Biochemist: Which surface of the Arabidopsis mitotic checkpoint protein BUB3.3 does this nanobody cover? Both chains are numbered sequentially, with no antibody numbering scheme.

The target: MSGDRLEFENPIEDAVSRLRFSPQSNNLLVASWDSYLRLYDVESSSLSLELNSQAALLDCCFENESTSFTSGSDGFIRRYDLNAGTVDTIGRHDDISTSIVYSYEKGEVISTGFDEKIKFWDTRQRESLVFSTDAGGAVGCVTVSGNNLVVCVDASMHIYDLRNLDEAFQSYASQVEVPIRCITSVPYSRGYAVGSVDGRVAVDFPNTSCSSEIKYSFRCHPKSRNGRLDGVCINAIEFSPCGSGTFVTGDNEGYVISWNAKSRRRLNELPRYSNSIASLAFDHTGELLAIASSHTYQDAKEKEEAPQVFIHRL

The starting nanobody: QVQLQESGGGLVQPGGSLRLSCAASGGTFSSYAMSWVRQAPGEGREWVSSISWGGQETFYADSVRGRFTIARDNVKNTLYLLMDSLKSDDTAVYYCAKHKQNVPWGQFDYWGQGTQVTVSS

In silico complex, binder last:
């Protein structure tokens, strides 16, 4: 296992669902099924707060340094005042809320749930819910980049133009052809990288007119090297913000592997972690990688050792 | 304290149908993610179907997909399993179970007592 293990006042007692770094600092959010949202200051190596939210937390996001949000198993969307150490609810889905992201372009929180809705929340309004639309199916993962929201349903990307939400979403079939488990935007293009339930990564370029943006896919564990690792779910995929084309994948067998999307090369593999890799996050500089070694409940054969969070310095 | 009670089992011929019910009490049923799990004689428990607490997402084992339907009535606090085209391999004790979290996967924390389904000519 690589990196410095974080210490918590209340040990994490159930799965870690999501890690997120602040876009402006080395503050790290840790969302967990144990109902706690935790904020950790990586520079001082200290826990800033732990807030019990009364439901398993399935995703989180920053609005800014003082405000964050979670989606929960009870469908509630919660807002956190990180300075005051308080939490309140701003609304709910009519079933489990699985994903939550913040759109800086719209100034809005976007959530998805098992009610197959995408809901838009603006806490500057008296009624926080400002728009709701159909996701077109059960959402597996979500990303937002600029004016585009991408909602993954099975092997398809449902692409919404945030400037024209009245129009139907565009459906784009990913090269992986099996359910997409994780998605991230390519920071230097209009492309997206996805990880699949069967261990494939695809880099797709919906609506490209650029001849140099050629889609491709590969298996993280090729058969010729190790057939036992074929079909290992990719739980997390994240790009370094530094623009070099470096991205990392994390999978159900505890592997964290770095790749270069421009050269299409495998760069490095960290020592195997004891649990699945449930989440990965780069800090805003790309110098730190946060790694959640935690079961995900995606495979009955997963190890369920105590969840841990590591900071790997690059 | 959550309590779950199954009913509706019985003896049926191959190709027949049954509807199982699971009555819930002692909590807030509309917040529970629920599953049906079965156990044939001498075998381990086998997951059959799951449903989200809002009832809008349903999941099925491959062995029952297209033949069984899971449903819930959050007003009556009842979970259902509609079983069509029954086969001898479906013979088992059927349990309803509540997931530990409000999600239709992961661990179970409460189980019913079970109801016997027997498929034989």

Structural biologist: Its CDR2 and CDR3 cover a patch made mostly of loops, where the target's W33, I96, F114 and Y297 lie among acidic residues such as D14, D95, E116 and E304. Every structure and outcome here is computed, with no experimental confirmation.

Biochemist: Call the best design so far the reference. In CDR3, N102 touches target S73, and V103 touches target W33, S73 and I96. Suppose someone swaps in N102→S/V103→Y. Is that an upgrade for binding?

Structural biologist: No, a large predicted downgrade. The nanobody cannot be placed reliably, so its contacts are unknown. Tyrosine may be too bulky, but this candidate alone cannot separate the substitutions.

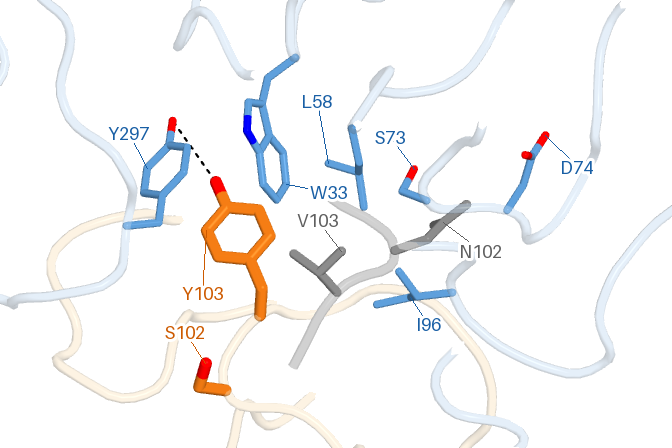
N102→S/V103→Y, with old side chains gray, new ones orange and target residues, including W33, S73 and I96, blue. Here and below, any dashes link polar atoms that lie close in one sampled model; a bond that most other predictions lack is treated as absent in the text.

Biochemist: Would N102→S alone, changing that neighbor of target S73, make the binder better?

Structural biologist: Probably not; it looks worse, and the placement is again too uncertain to explain why. The pair fares worse still, suggesting that V103→Y adds harm of its own.

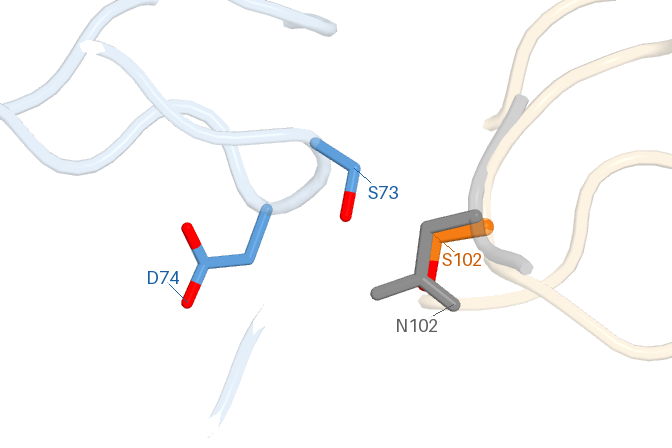
N102→S beside target S73 and D74.

Biochemist: Binder Q101 hydrogen-bonds to target D14 and rests against target W33, while N102 meets target S73. Say we engineer in Q101→I/N102→H. Gain, loss, or no real change?

Structural biologist: A predicted loss. Isoleucine keeps the W33 contact but cannot hydrogen-bond to D14, and histidine touches target S73 and D74. Binder V103 and P104 also lose touch with target S73 and F114, respectively. The missing bond may matter, though either substitution could be responsible.

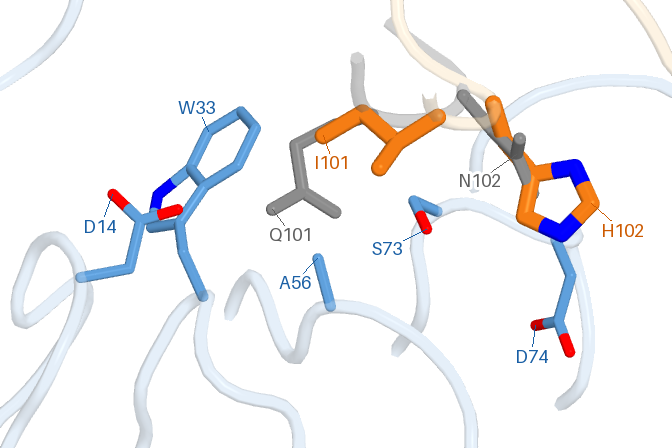
Q101→I/N102→H with target D14, W33, S73 and D74.

Biochemist: Q56 in CDR2 lies against target D115, and N102 against target S73. Does Q56→K/N102→G give better affinity than the reference has?

Structural biologist: Yes, better predicted affinity, and both substitutions carry forward. K56 still meets D115, G102 only grazes target S73 and I96, and the backbone of binder Q101 gains a hydrogen bond to S73. Lysine may suit the acidic surroundings, and glycine may let the loop settle, but neither can be credited separately.

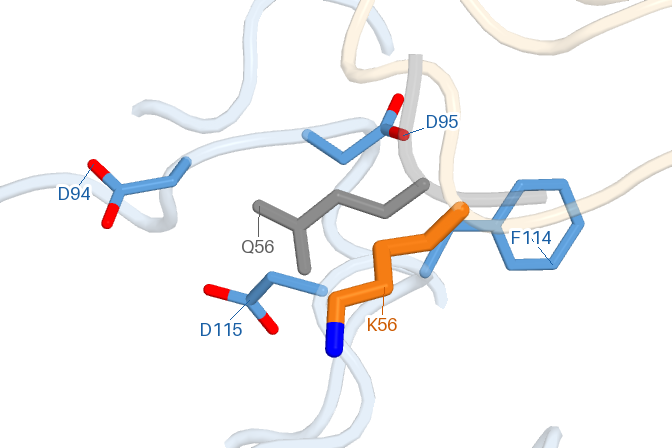
Q56→K near target D95, F114 and D115.

Biochemist: P104 in CDR3 sits against target I96 and F114. Suppose we swap in P104→S. An upgrade?

Structural biologist: No, a severe downgrade in the prediction, with no dependable bound arrangement. Proline probably both stiffens the loop and offers a nonpolar ring to these hydrophobic residues, and serine does neither.

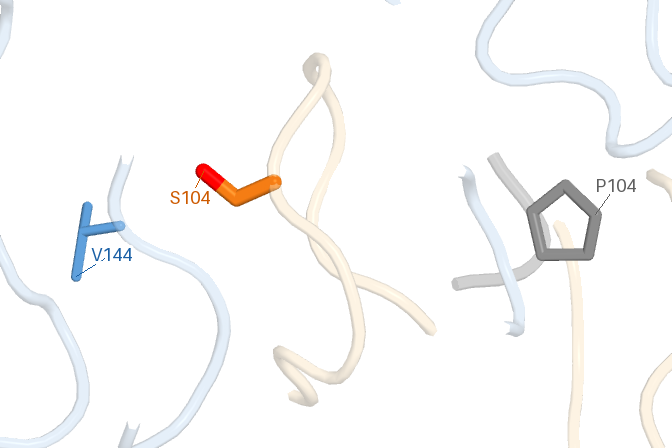
P104→S, with the old binder overlaid on the new pose and target V144 drawn.

Biochemist: W53 in CDR2 hydrogen-bonds to the target's S73 backbone and lies across its D74, D94, D95 and I96. Would W53→S improve the binder?

Structural biologist: Probably not; it looks far worse, and no convincing complex emerges. Serine is presumably much too small to cover the surface that tryptophan spans.

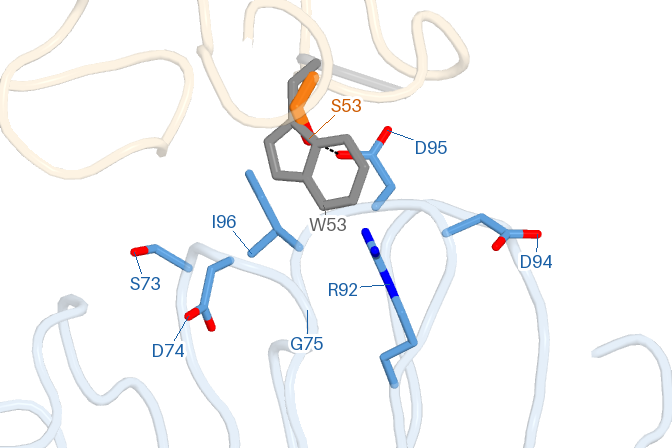
W53→S among target S73, D74, D94, D95 and I96.

Biochemist: E57 in CDR2 touches target F114 and A138, close to target E116. Say we introduce E57→V. Gain, loss, or no real change?

Structural biologist: A computed gain, so V57 joins the reference. Valine keeps the F114 and A138 contacts. It likely helps by removing a negative charge beside E116 while matching those nonpolar neighbors.

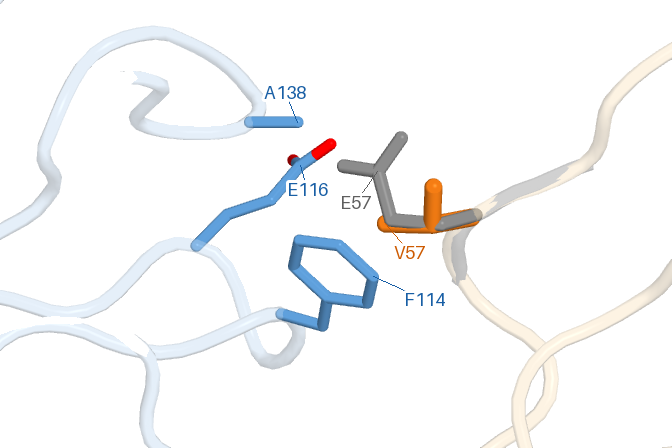
E57→V beside target F114, E116 and A138.

Biochemist: G54 in CDR2 hydrogen-bonds through its backbone to target D95. Does G54→K give better affinity than the reference?

Structural biologist: No, poorer predicted affinity. Lysine lies against target D94 and D95 without forming a salt bridge. Binder W53 gains a hydrogen bond to D95, but the backbone bonds from binder positions 54 and 55 to that aspartate disappear, as does Q101's bond to target D14. The long side chain seems to disturb the turn.

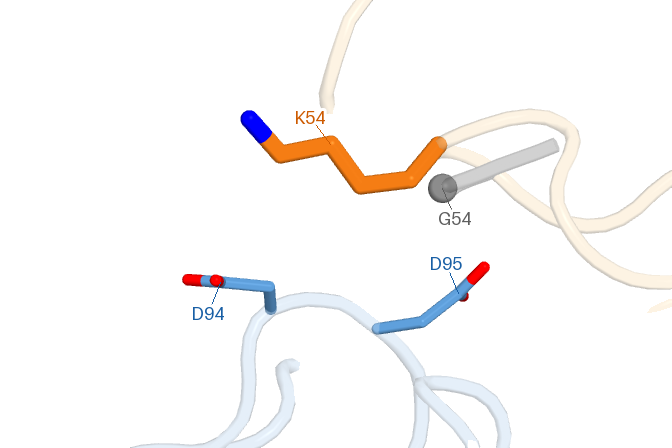
G54→K beside target D94 and D95.

Biochemist: In the reference, Q107 of CDR3 just brushes target Y297 and E304. Suppose someone swaps in Q107→E. Is that an upgrade?

Structural biologist: No, a modelled downgrade. It puts a negative charge near E304, and the repulsion probably outweighs a new contact between binder K56 and target E116.

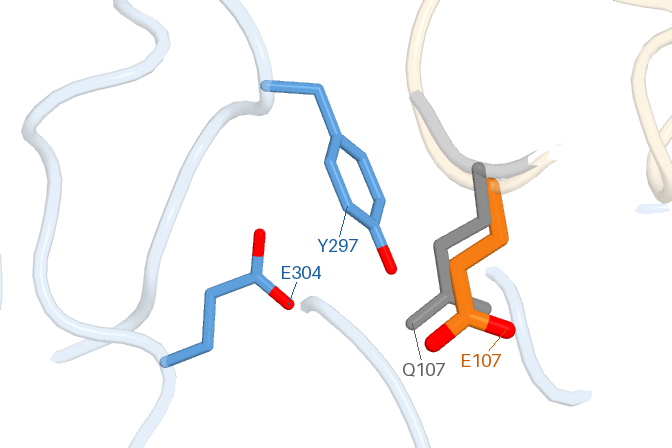
Q107→E near target Y297 and E304.

Biochemist: Back at binder G54, with its backbone bond to target D95, would G54→S make the binder better?

Structural biologist: Probably, yes, and this candidate becomes the reference. Serine keeps the backbone bond and adds a side-chain hydrogen bond to D95, although binder G55 loses its own. Binder K56 also reaches target E116, and Q107 bonds to target E304. A small hydroxyl group apparently engages the aspartate without crowding the turn.

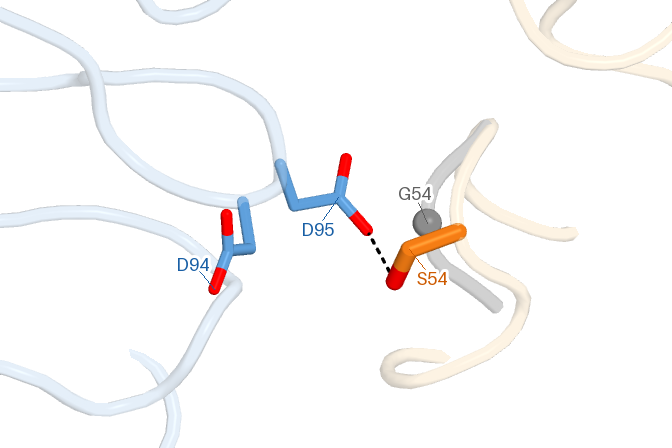
G54→S beside target D94 and D95.

Biochemist: Binder V103 nestles against target W33, S73 and I96. Say we engineer in V103→T. Gain, loss, or no real change?

Structural biologist: A predicted loss. Threonine keeps W33 but trades S73 and I96 for target L58. Binder W53 gains a bond to target D95, while Q107 loses its bond to target E304. Threonine is about valine's size, so its polarity is the likely problem in this largely hydrophobic spot.

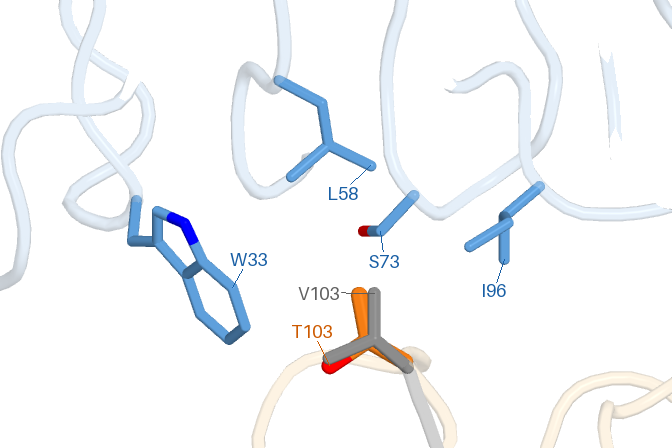
V103→T among target W33, L58, S73 and I96.

Biochemist: G106 in CDR3 scarcely reaches target Y297. Does G106→A give better affinity than the reference?

Structural biologist: Yes, slightly better predicted affinity, and it is kept. Alanine touches target W33. Binder K100 gains a salt bridge to target D14 and a hydrogen bond to target Y297, and Q101 bonds to the target's A56 backbone. However, Q101 leaves W33, and V103 leaves target S73 and I96. That trade may explain the small margin.

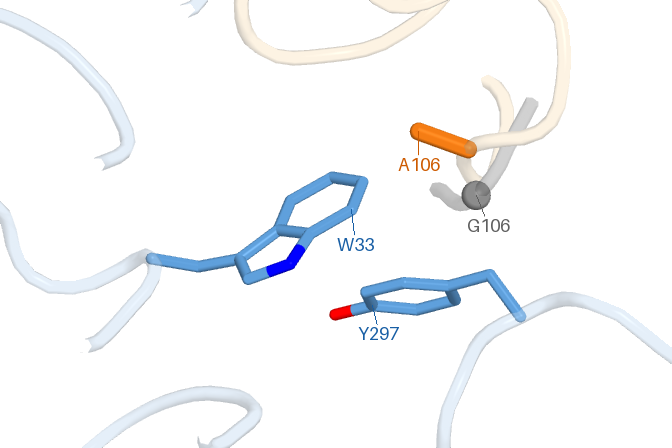
G106→A with target W33 and Y297.

Biochemist: Binder S54 holds target D95 through both backbone and side chain. Suppose we swap in S54→R. Would that be an upgrade?

Structural biologist: No, a large predicted downgrade, leaving no trustworthy placement. Together with the lysine result, it suggests that long side chains fit poorly here, even when their charge complements the target.

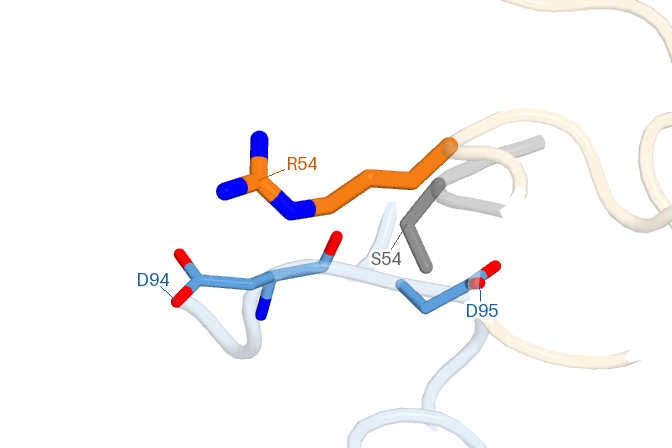
S54→R beside target D94 and D95.

Biochemist: K100 in CDR3 has that salt bridge to target D14, and both touches and hydrogen-bonds to target Y297. Would K100→W make the binder better?

Structural biologist: Probably not; it looks much worse. Tryptophan hydrogen-bonds to D14 and meets target W33, but gives up the salt bridge and Y297. Binder Q101 loses its D14 bond, and W53 exchanges its links to target S73 and D74 for bonds to target D95. The bulky ring may therefore unsettle both loops.

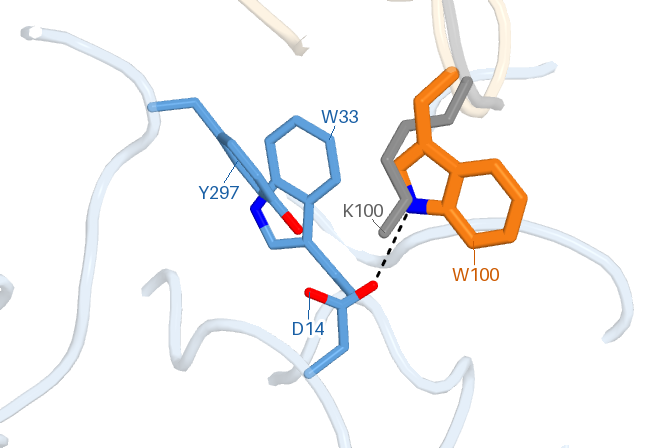
K100→W with target D14, W33 and Y297.

Biochemist: Binder Q101 hydrogen-bonds to target D14 and the backbones of target W33 and A56. It also touches A56, and its own backbone bonds to target S73. Say we introduce Q101→Y. Gain, loss, or no real change?

Structural biologist: A predicted gain, and Y101 carries forward. Tyrosine keeps the D14 and S73 bonds and lies against W33 and A56, while binder V103 regains S73. The bonds to the W33 and A56 backbones go, as do K100's salt bridge and hydrogen bond. A ring that still bonds to D14, which isoleucine cannot do, plausibly more than compensates.

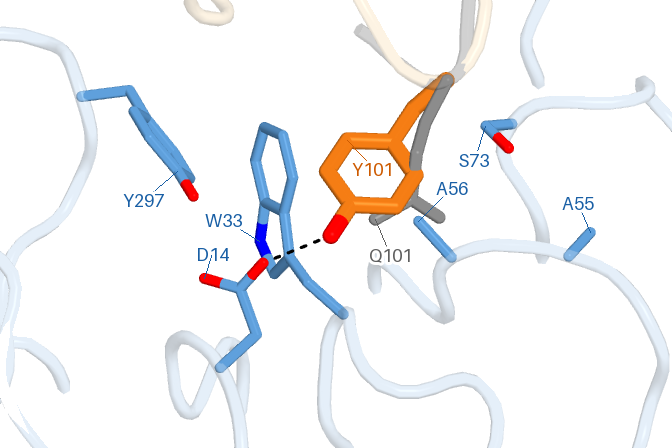
Q101→Y among target D14, W33, A56 and S73.

Biochemist: Binder W53 still covers target D74, D94, D95 and I96, bonding to the target's S73 backbone and, through its own backbone, to D95. Does W53→Y give better affinity than the reference?

Structural biologist: No, poorer computed affinity. Tyrosine hydrogen-bonds to the backbones of S73, D74 and I96 and keeps the D95 bond, but no longer lies against D74 or D94. Elsewhere, binder S52 and V103 gain contacts with target F114 and I96, respectively, while K56 loses target E116. Tryptophan's broader surface seems worth more than extra hydrogen bonds.

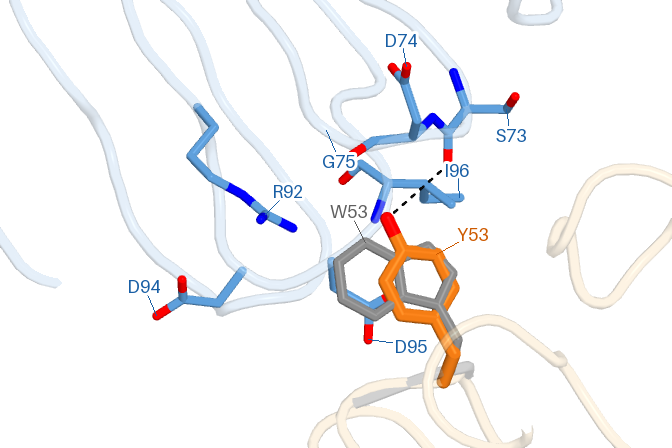
W53→Y among target S73, D74, D94, D95 and I96.

Biochemist: Which candidate comes out best overall?

Structural biologist: The one carrying G54→S/Q56→K/E57→V/Q101→Y/N102→G/G106→A. It is predicted to bind far better than the starting nanobody, with a confidently modelled interface.

Its sequence: QVQLQESGGGLVQPGGSLRLSCAASGGTFSSYAMSWVRQAPGEGREWVSSISWSGKVTFYADSVRGRFTIARDNVKNTLYLLMDSLKSDDTAVYYCAKHKYGVPWAQFDYWGQGTQVTVSS

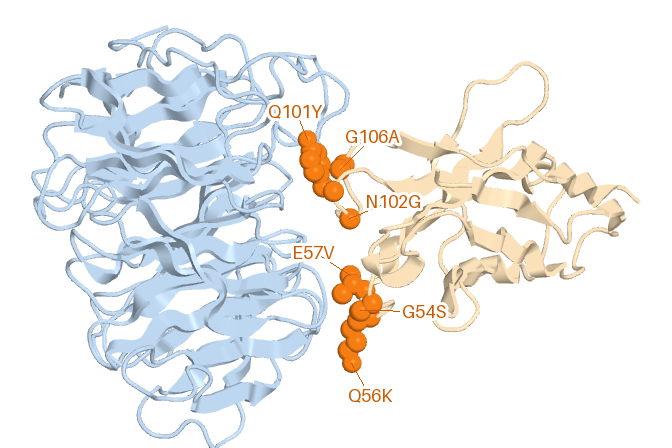
The whole final complex, with BUB3.3 pale blue, the nanobody pale orange and side chains that differ from the start as orange spheres.

Biochemist: So what does this target want from a binder?

Structural biologist: In CDR2, the predictions favor tryptophan at 53, spread across target D74 and D94 to I96, and a small hydrogen-bonding serine at 54, which joins binder S52 in holding target D95. They also prefer nonpolar valine at 57, against target F114 and A138.

In CDR3, they favor tyrosine at 101, reaching target D14 and W33, with valine at 103 and proline at 104 on the hydrophobic patch. Alanine at 106 helps slightly, and lysine at 56 and glycine at 102 are supported only as a pair. Binder F59 and W105 also cover target F114, though no candidate varies them.

The predictions disfavor glutamate at 57 or 107, near the target's own glutamates, long basic side chains at 54 and tryptophan at 100. They likewise count against serine at 53, 102 or 104, tyrosine at 53, and a more polar or bulkier replacement for V103.